# Substitutions in a minibinder against a ParB N-terminal domain-containing protein

The target is a ParB N-terminal domain-containing protein from Eubacteriales.

Target sequence: MGKKKKFTHPRMLVADPDFKLCEIEEGHEFMPNGIFAFNITRLIEHIESHPGDYLPIEIDVAAYFDQRPNFELNEEYVERADLERPLILAEIAPDRLEMGMRGAERDLYARGYNLLDGHHRLAKARKHGIQMLPAYVLRMEQHLPFLARSYETYVEYWNGKLEEKW

Starting binder sequence: SVLEEVKAEAKAAYENVKDAVKAAGVSDGKEVSKYWLKLLDALLEIYEKAKGKLSKKEKREVFRVIEIYSFLMLIFLLKARQ

Structure prediction before any mutation:
Amino acid sequence: MGKKKKFTHPRMLVADPDFKLCEIEEGHEFMPNGIFAFNITRLIEHIESHPGDYLPIEIDVAAYFDQRPNFELNEEYVERADLERPLILAEIAPDRLEMGMRGAERDLYARGYNLLDGHHRLAKARKHGIQMLPAYVLRMEQHLPFLARSYETYVEYWNGKLEEKW
Amino acid sequence: SVLEEVKAEAKAAYENVKDAVKAAGVSDGKEVSKYWLKLLDALLEIYEKAKGKLSKKEKREVFRVIEIYSFLMLIFLLKARQ
Repeated sequence: MGKKKKFTHPRMLVADPDFKLCEIEEGHEFMPNGIFAFNITRLIEHIESHPGDYLPIEIDVAAYFDQRPNFELNEEYVERADLERPLILAEIAPDRLEMGMRGAERDLYARGYNLLDGHHRLAKARKHGIQMLPAYVLRMEQHLPFLARSYETYVEYWNGKLEEKW
Repeated sequence: SVLEEVKAEAKAAYENVKDAVKAAGVSDGKEVSKYWLKLLDALLEIYEKAKGKLSKKEKREVFRVIEIYSFLMLIFLLKARQ
């Protein structure tokens, strides 16, 4: 077998053998972040109890949706959405702008941030031509503690995405 | 191929959960989460059983398949809610 240099990068996850999946309790809600489940009930509680650590920014709604498939949601829930409640976007793959990919500074979806909470809010904003919504934009390290399933697969996925661009 | 078997199993898992939702309905976010998690657990089990037989490139393809079905299921559930 040939001796080749192993891939390394500052943002590579080294699997933590002591990592604990976030607890699942009756009544908790989970939302996907790509191919993973996060305990959104606990994440929202955490964000709201740490307001000095989580400041929303304004995101460009049209830019975020430009690369995503169209979808239809229940219209009553869309119209009831509170546009002042910040979305939650989470870094599911290493931020491609930080990896040297250029020209996509406002396209958080293309950068690797997936929508964790706020599907109805985004649908309402798009329907009514609202250009900007507030969002919490979370780094991997900020939302990873709320992972509810498949930590080994998460590490594999993250490092695979990192290596893919190297 | 192992990859085509995984894709077929993923599709079957998706259709099974979608059919269960059509039969029972969905009334709130806790039920959305429950059905979605049911699908995710099935998809990850399929991956875990196959992953030792997949190349790195094939694993990336399986992740894309899982992501697509998980997204489609979420949107279906959010539309069907009520």

Every structure and binding effect described here is predicted by computation rather than measured.

## 1. K59Q and I75S

In the starting binder, the first incumbent, K59 on helix 3 forms a salt bridge with target E156, and I75 rests against target F71 and L73. Against the target, the K59Q/I75S form is predicted to perform worse than the incumbent. Q59 has no steady partner, and S75 only grazes target E72. Losing either the charge pair or the hydrophobic packing could be responsible, although binder K51 takes over the salt bridge.

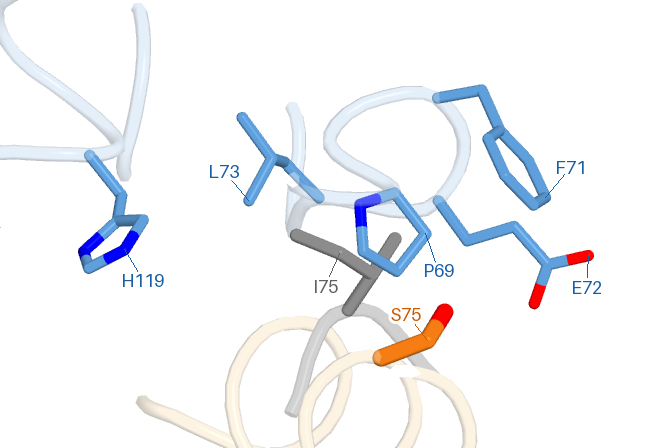
I75S beside target F71, E72 and L73, with the old side chain gray, the new one orange and target residues blue. Here and below, any dashes link polar atoms that lie close in one sampled model; the discussion ignores those that don't recur across predictions.

## 2. G29H and K51N

On binder helix 2, G29 and K51 lightly touch target E29 and E152, respectively. The modelled interaction between the target and this mutant suffers. H29 packs against target E29, while N51 makes no lasting contact. Binder S33 and E48 lose their hydrogen bonds to the target, which suggests that helix 2 sits less well.

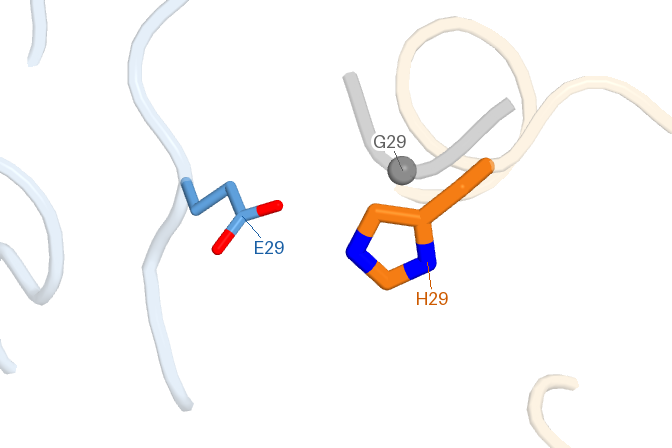
G29H beside target E29.

## 3. K30E and L78K

Binder K30 lies against target G27, and L78, late in helix 3, nestles among target L73, H119 and H120. With both substitutions, the complex is expected to be much less stable. E30 only brushes target G27, and K78 leaves the leucine's site for marginal contact with target F71 and E72. That site probably accommodates a charged side chain poorly, though K30E may contribute.

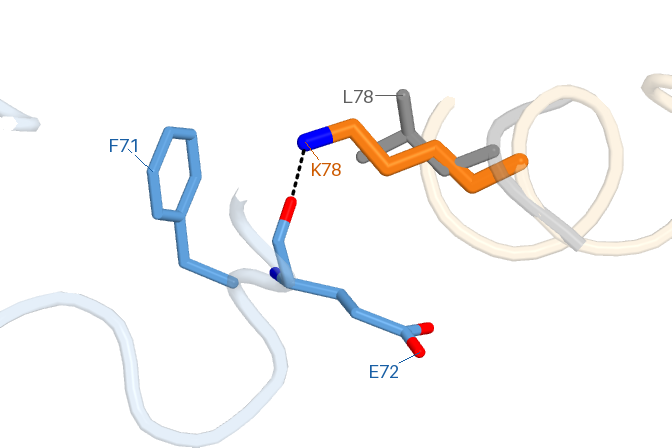
L78K near target F71 and E72, with the old binder laid onto the new pose.

## 4. R64L and L78R

Binder R64 has no steady target contact, whereas L78 sits against target L73, H119 and H120. Predicted affinity decreases sharply relative to the incumbent. L64 is also unengaged, and R78 scarcely reaches target F71. As with lysine, the likely cost is the loss of the leucine's packing.

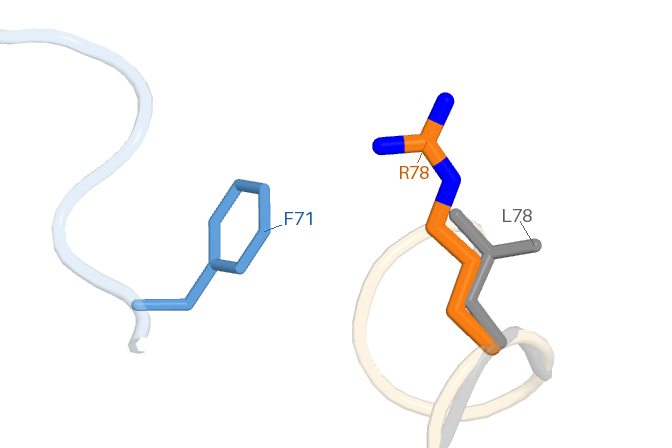
L78R near target F71, with the old binder superposed on the new pose.

## 5. L37I and I66F

Binder L37 on helix 2 contacts target F30 and R149, and I66 on helix 3 contacts target I35. The prediction classes this pair as affinity-enhancing, and the mutant becomes the incumbent. I37 keeps target F30, binder L40 picks up target R149, and F66 stays on target I35. The larger ring may cover that hydrophobic side chain better, but neither substitution is tested alone.

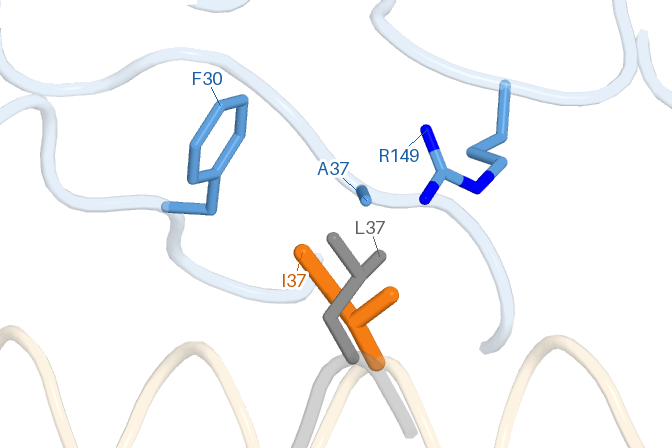
L37I with target F30, A37 and R149.

## 6. E67K and F71R

On helix 3, binder E67 touches target I35 and hydrogen-bonds to target Y157, while binder F71 lies against target P69 and F71. Introducing E67K and F71R greatly lowers predicted affinity. K67 makes only glancing contacts. R71 hydrogen-bonds to target Y109 but comes close to target R68, so charge repulsion plausibly compounds the loss of aromatic packing.

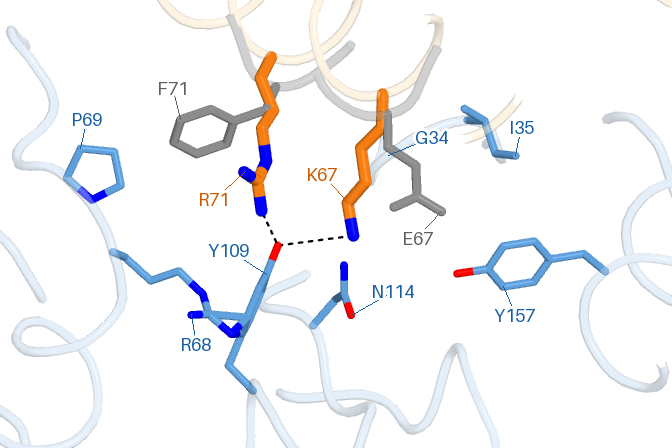
E67K and F71R among target I35, R68, P69, Y109 and Y157.

## 7. W36Y and L40R

On helix 2, binder W36 covers target P32, I35, F36 and A37, and L40 meets target I35, A37 and R149. This form is computed to perform far worse than the incumbent. Y36 hydrogen-bonds to the backbone of target M31, while R40 lies against target M31, G34 and R149. Repulsion between the two arginines is a likely cause, and binder S33 also loses its hold on target F30.

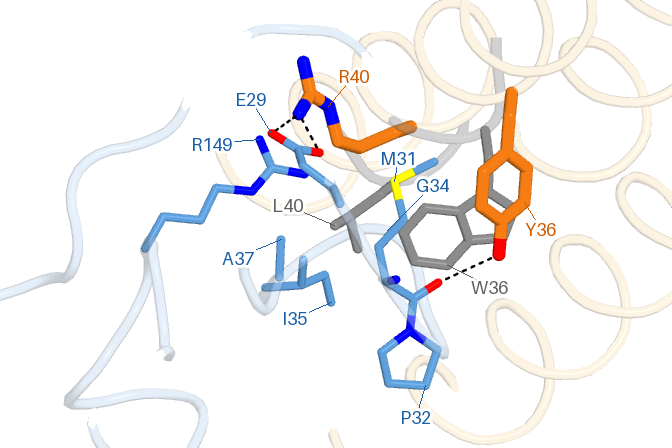
W36Y and L40R among target M31, P32, G34, I35 and R149.

## 8. I37M and E67I

Binder I37 touches target F30, and E67 contacts target I35 and Y157. The modelled interaction suffers badly. M37 shifts to target I24, A37 and R149, while I67 meets target G34 and Y157 without the glutamate's hydrogen bond. Together with E67K, this suggests that glutamate suits position 67, although each mutant carries a second substitution.

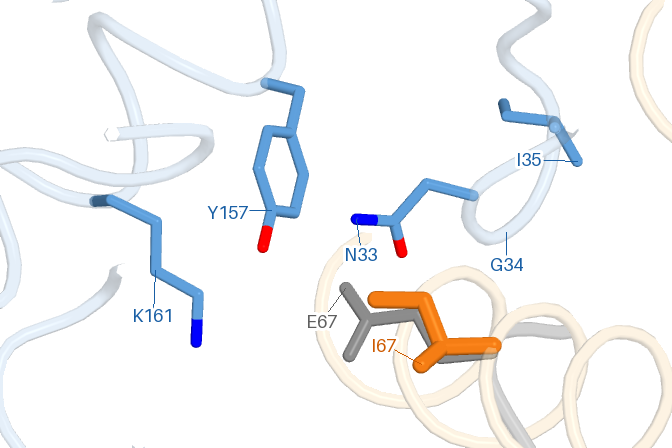
E67I with target G34, I35 and Y157.

## 9. D41K and L44A

On helix 2, binder D41 forms a salt bridge with target R149, and L44 skims target S150 and T153. If the binder acquires D41K and L44A, the complex is predicted to be far less stable. K41 hardly touches target R149, while A44 settles against target I35. Reversing the charge beside the arginine is the most plausible explanation.

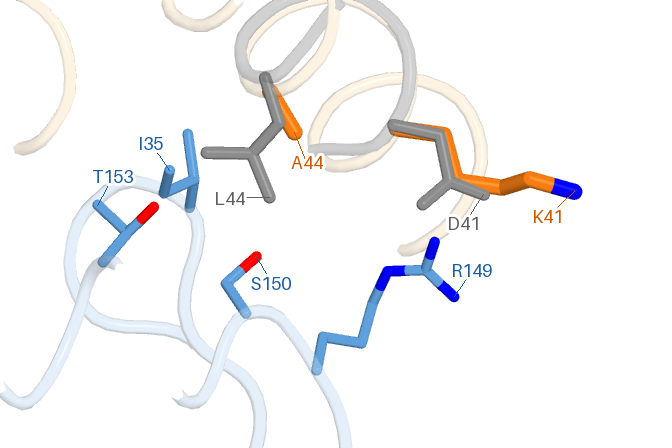
D41K and L44A with target I35, R149, S150 and T153.

## 10. G29A and Y47V

Binder G29 grazes target E29, while Y47, further along helix 2, rests on target T153 and hydrogen-bonds to target E156. Computed affinity falls steeply from that of the incumbent. A29 gains packing against target E29, but V47 has no stable contact. Valine is probably too short to span the gap, and it lacks tyrosine's hydroxyl.

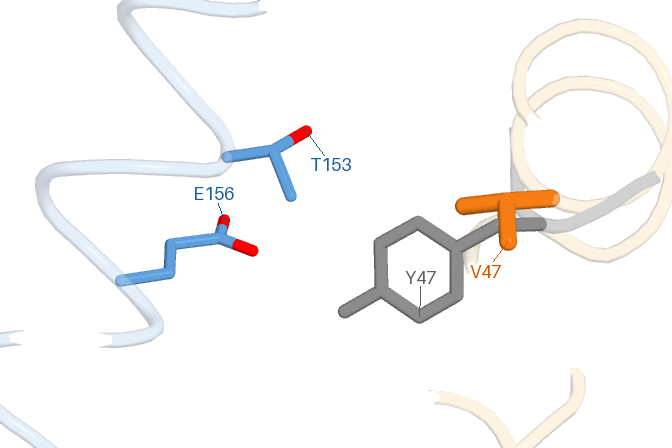
Y47V beside target T153 and E156.

## 11. K59H and F71L

Binder K59 pairs with target E156, and binder F71 contacts target P69 and F71. These substitutions are predicted to be strongly affinity-reducing. The mutant cannot be placed reliably on the target, so its contacts offer no explanation. A weakened charge pair and reduced ring packing remain conjectures.

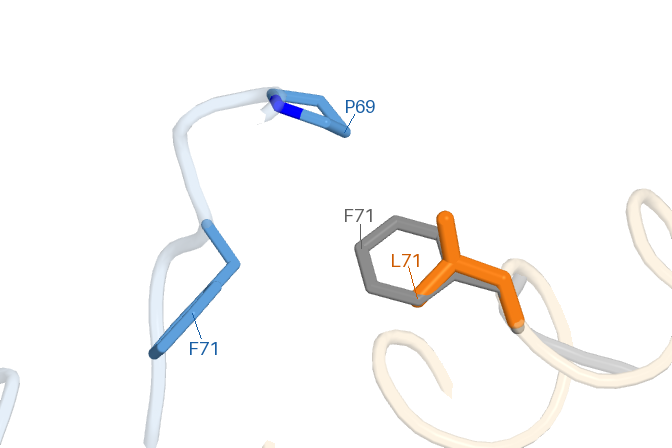
F71L near target P69 and F71, with the mutant laid onto the earlier design's pose.

## 12. L40N and K51Q

Binder L40 contacts target I35, A37 and R149, whereas K51 has no steady partner. Introducing L40N and K51Q leaves predicted affinity about the same, and the incumbent stays. N40 lies against target M31 and G34 and hydrogen-bonds to the latter's backbone, while Q51 remains unengaged. Binder L44 and Y47 now reach target I35, which, with the new bond, may offset the lost leucine.

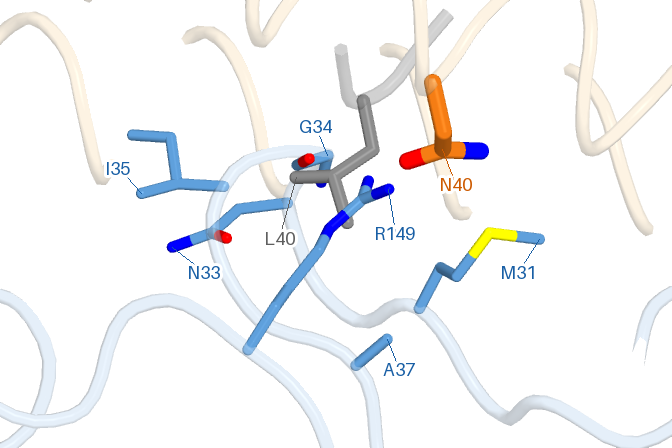
L40N with target M31, G34, I35, A37 and R149.

## 13. S27Q and L40K

Binder S27, in a loop, brushes target Y77, and L40 sits against target I35, A37 and R149. This form is predicted to perform much worse than the incumbent. Q27 has no lasting contact, while K40 hydrogen-bonds to the backbone of target G34 and I35. Since the asparagine mutant is tolerated and the arginine mutant is not, a long, positive side chain near target R149 seems a likelier problem than polarity itself.

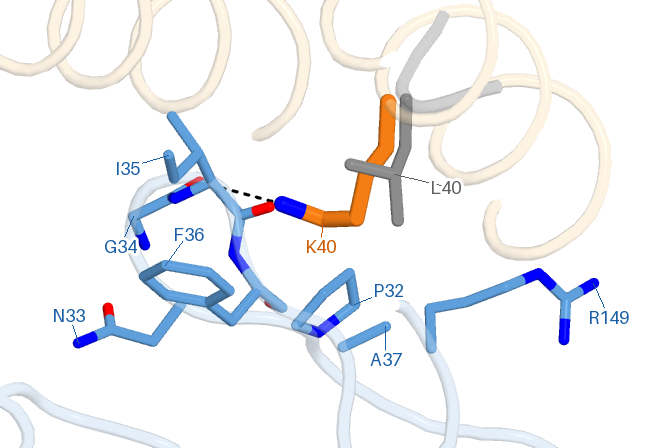
L40K with target G34, I35, F36 and R149.

## 14. S33R and K51A

On helix 2, binder S33 touches target F30 and hydrogen-bonds to its backbone, while K51 has no steady contact. The predicted interaction with the target suffers. R33 keeps the packing without the bond, and A51 stays unengaged. Binder W36 and L40 both lose target A37, so the bulky arginine may displace the helix.

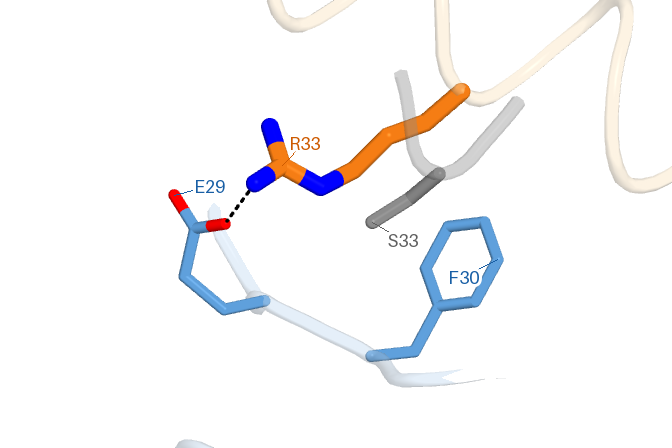
S33R beside target E29 and F30.

## 15. W36K and I37L

Binder W36 spans target P32, I35, F36 and A37, and I37 touches target F30. With W36K and the return to leucine at 37, the complex is expected to be more stable, and this mutant becomes the incumbent.

K36 lies along target F30 and P32 and hydrogen-bonds to the F30 backbone, a role that binder S33 gives up. L37 keeps target F30, binder L44 and Y47 gain target I35, and F66 gains target G34. The slimmer lysine may let both helices close around this target loop, though its effect is not separated from that of I37L.

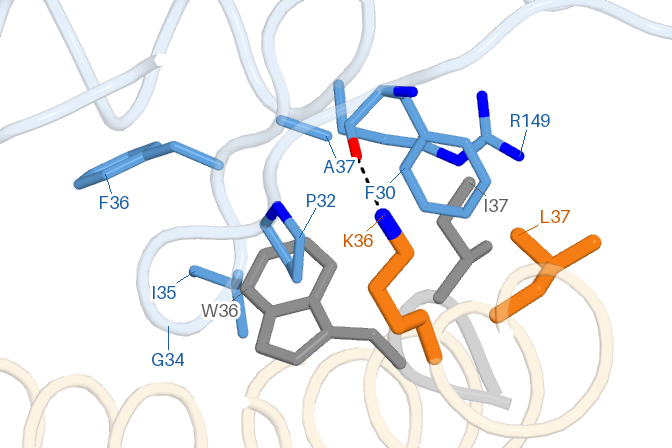
W36K and I37L among target F30, P32, I35, F36 and A37.

## 16. K36Y and K59R

Binder K36 contacts target F30 and P32, and K59 pairs with target E156. Relative to the new incumbent, predicted affinity decreases. R59 preserves the salt bridge, whereas Y36 retains only target P32, and binder L44 loses target I35. The missing backbone hydrogen bond to target F30 and the return of a bulky ring may account for the decline.

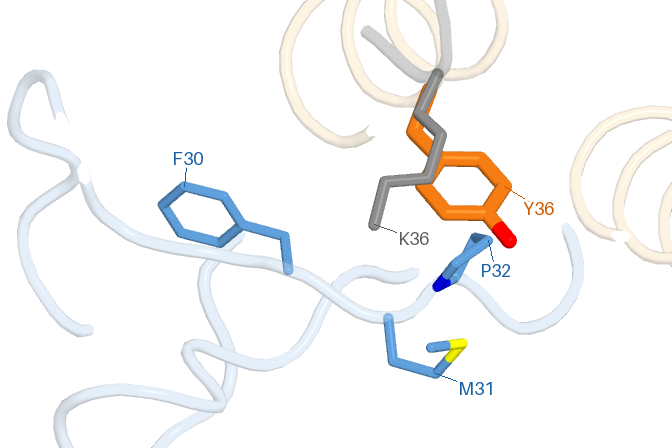
K36Y with target F30, M31 and P32.

## 17. L44M and F76L

Binder L44 rests on target I35, while F76 on helix 3 has no steady target contact. The prediction marks this pair as affinity-reducing. M44 keeps target I35 and adds target T153, and L76 remains unengaged. The contacts do not explain this result.

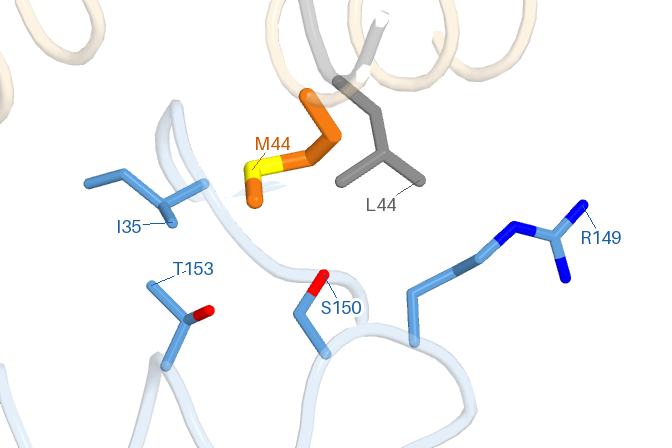
L44M with target I35, R149, S150 and T153.

## 18. F63H and L78R

On helix 3, binder F63 lies against target T153 and Y157. Binder L78 contacts target L73, H119 and H120 and shares a backbone hydrogen bond with target N74. Introducing F63H and L78R lowers computed affinity by a large margin.

H63 touches target G34, F36 and Y157 and hydrogen-bonds to the backbone of target I35. R78 retains only target H120, and binder L74 loses target M31 and H119. A positive charge at 78 again appears to disrupt packing, which leaves the effect of F63H unresolved.

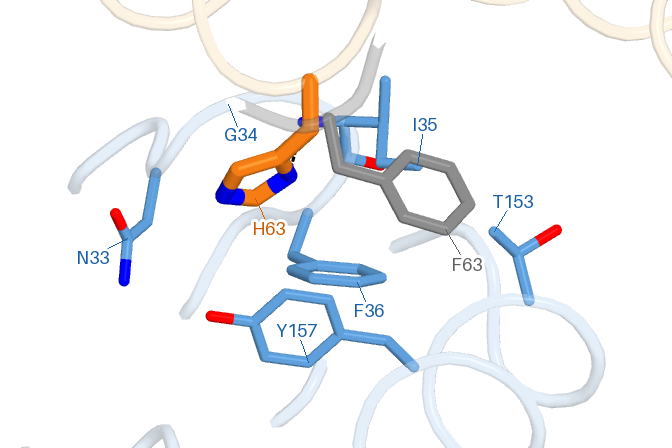
F63H among target G34, I35, F36, T153 and Y157.

## The resulting design and the target's preferences

The best design is mutant 15, which has a confidently modelled interface and is predicted to bind far better than the start. Because position 37 has reverted, it differs from the start only by W36K and I66F.

Final binder sequence: SVLEEVKAEAKAAYENVKDAVKAAGVSDGKEVSKYKLKLLDALLEIYEKAKGKLSKKEKREVFRVFEIYSFLMLIFLLKARQ

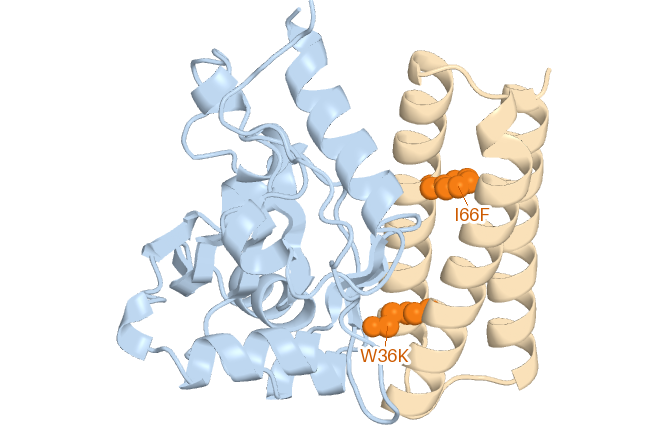
The whole final complex, with the target pale blue, the binder pale orange and the side chains that differ from the start as orange spheres.

The predictions favor a binder that encloses target I35 with hydrophobic side chains, here L40, L44, Y47 and F66, while hydrogen-bonding to the nearby backbone. Binder K36 and S70 supply those bonds to target F30 and G34, and L37 packs against target F30. At position 36, the design with lysine is favored over those with tryptophan or tyrosine. Position 40 appears to tolerate neutral asparagine as well as leucine.

Along helix 3, the favored design keeps aromatic F63 against target T153 and Y157, and binder F71 against target R68 and F71. Aliphatic L74, I75 and L78 cover the patch around target L73, H119 and H120. Complementary charges complete the interface: binder K56, K59 and K79 pair with target E163, E156 and E72, and binder E67 pairs with target R68.

The predictions argue against positive charge at binder positions 40 and 41, near target R149, at 67 and 71, near target R68, and at 78. They also disfavor mutants that shorten Y47 or I75 or put arginine at 33. Because every mutant carries paired substitutions, these preferences are inferences, best supported where the pattern recurs, as at positions 40 and 78.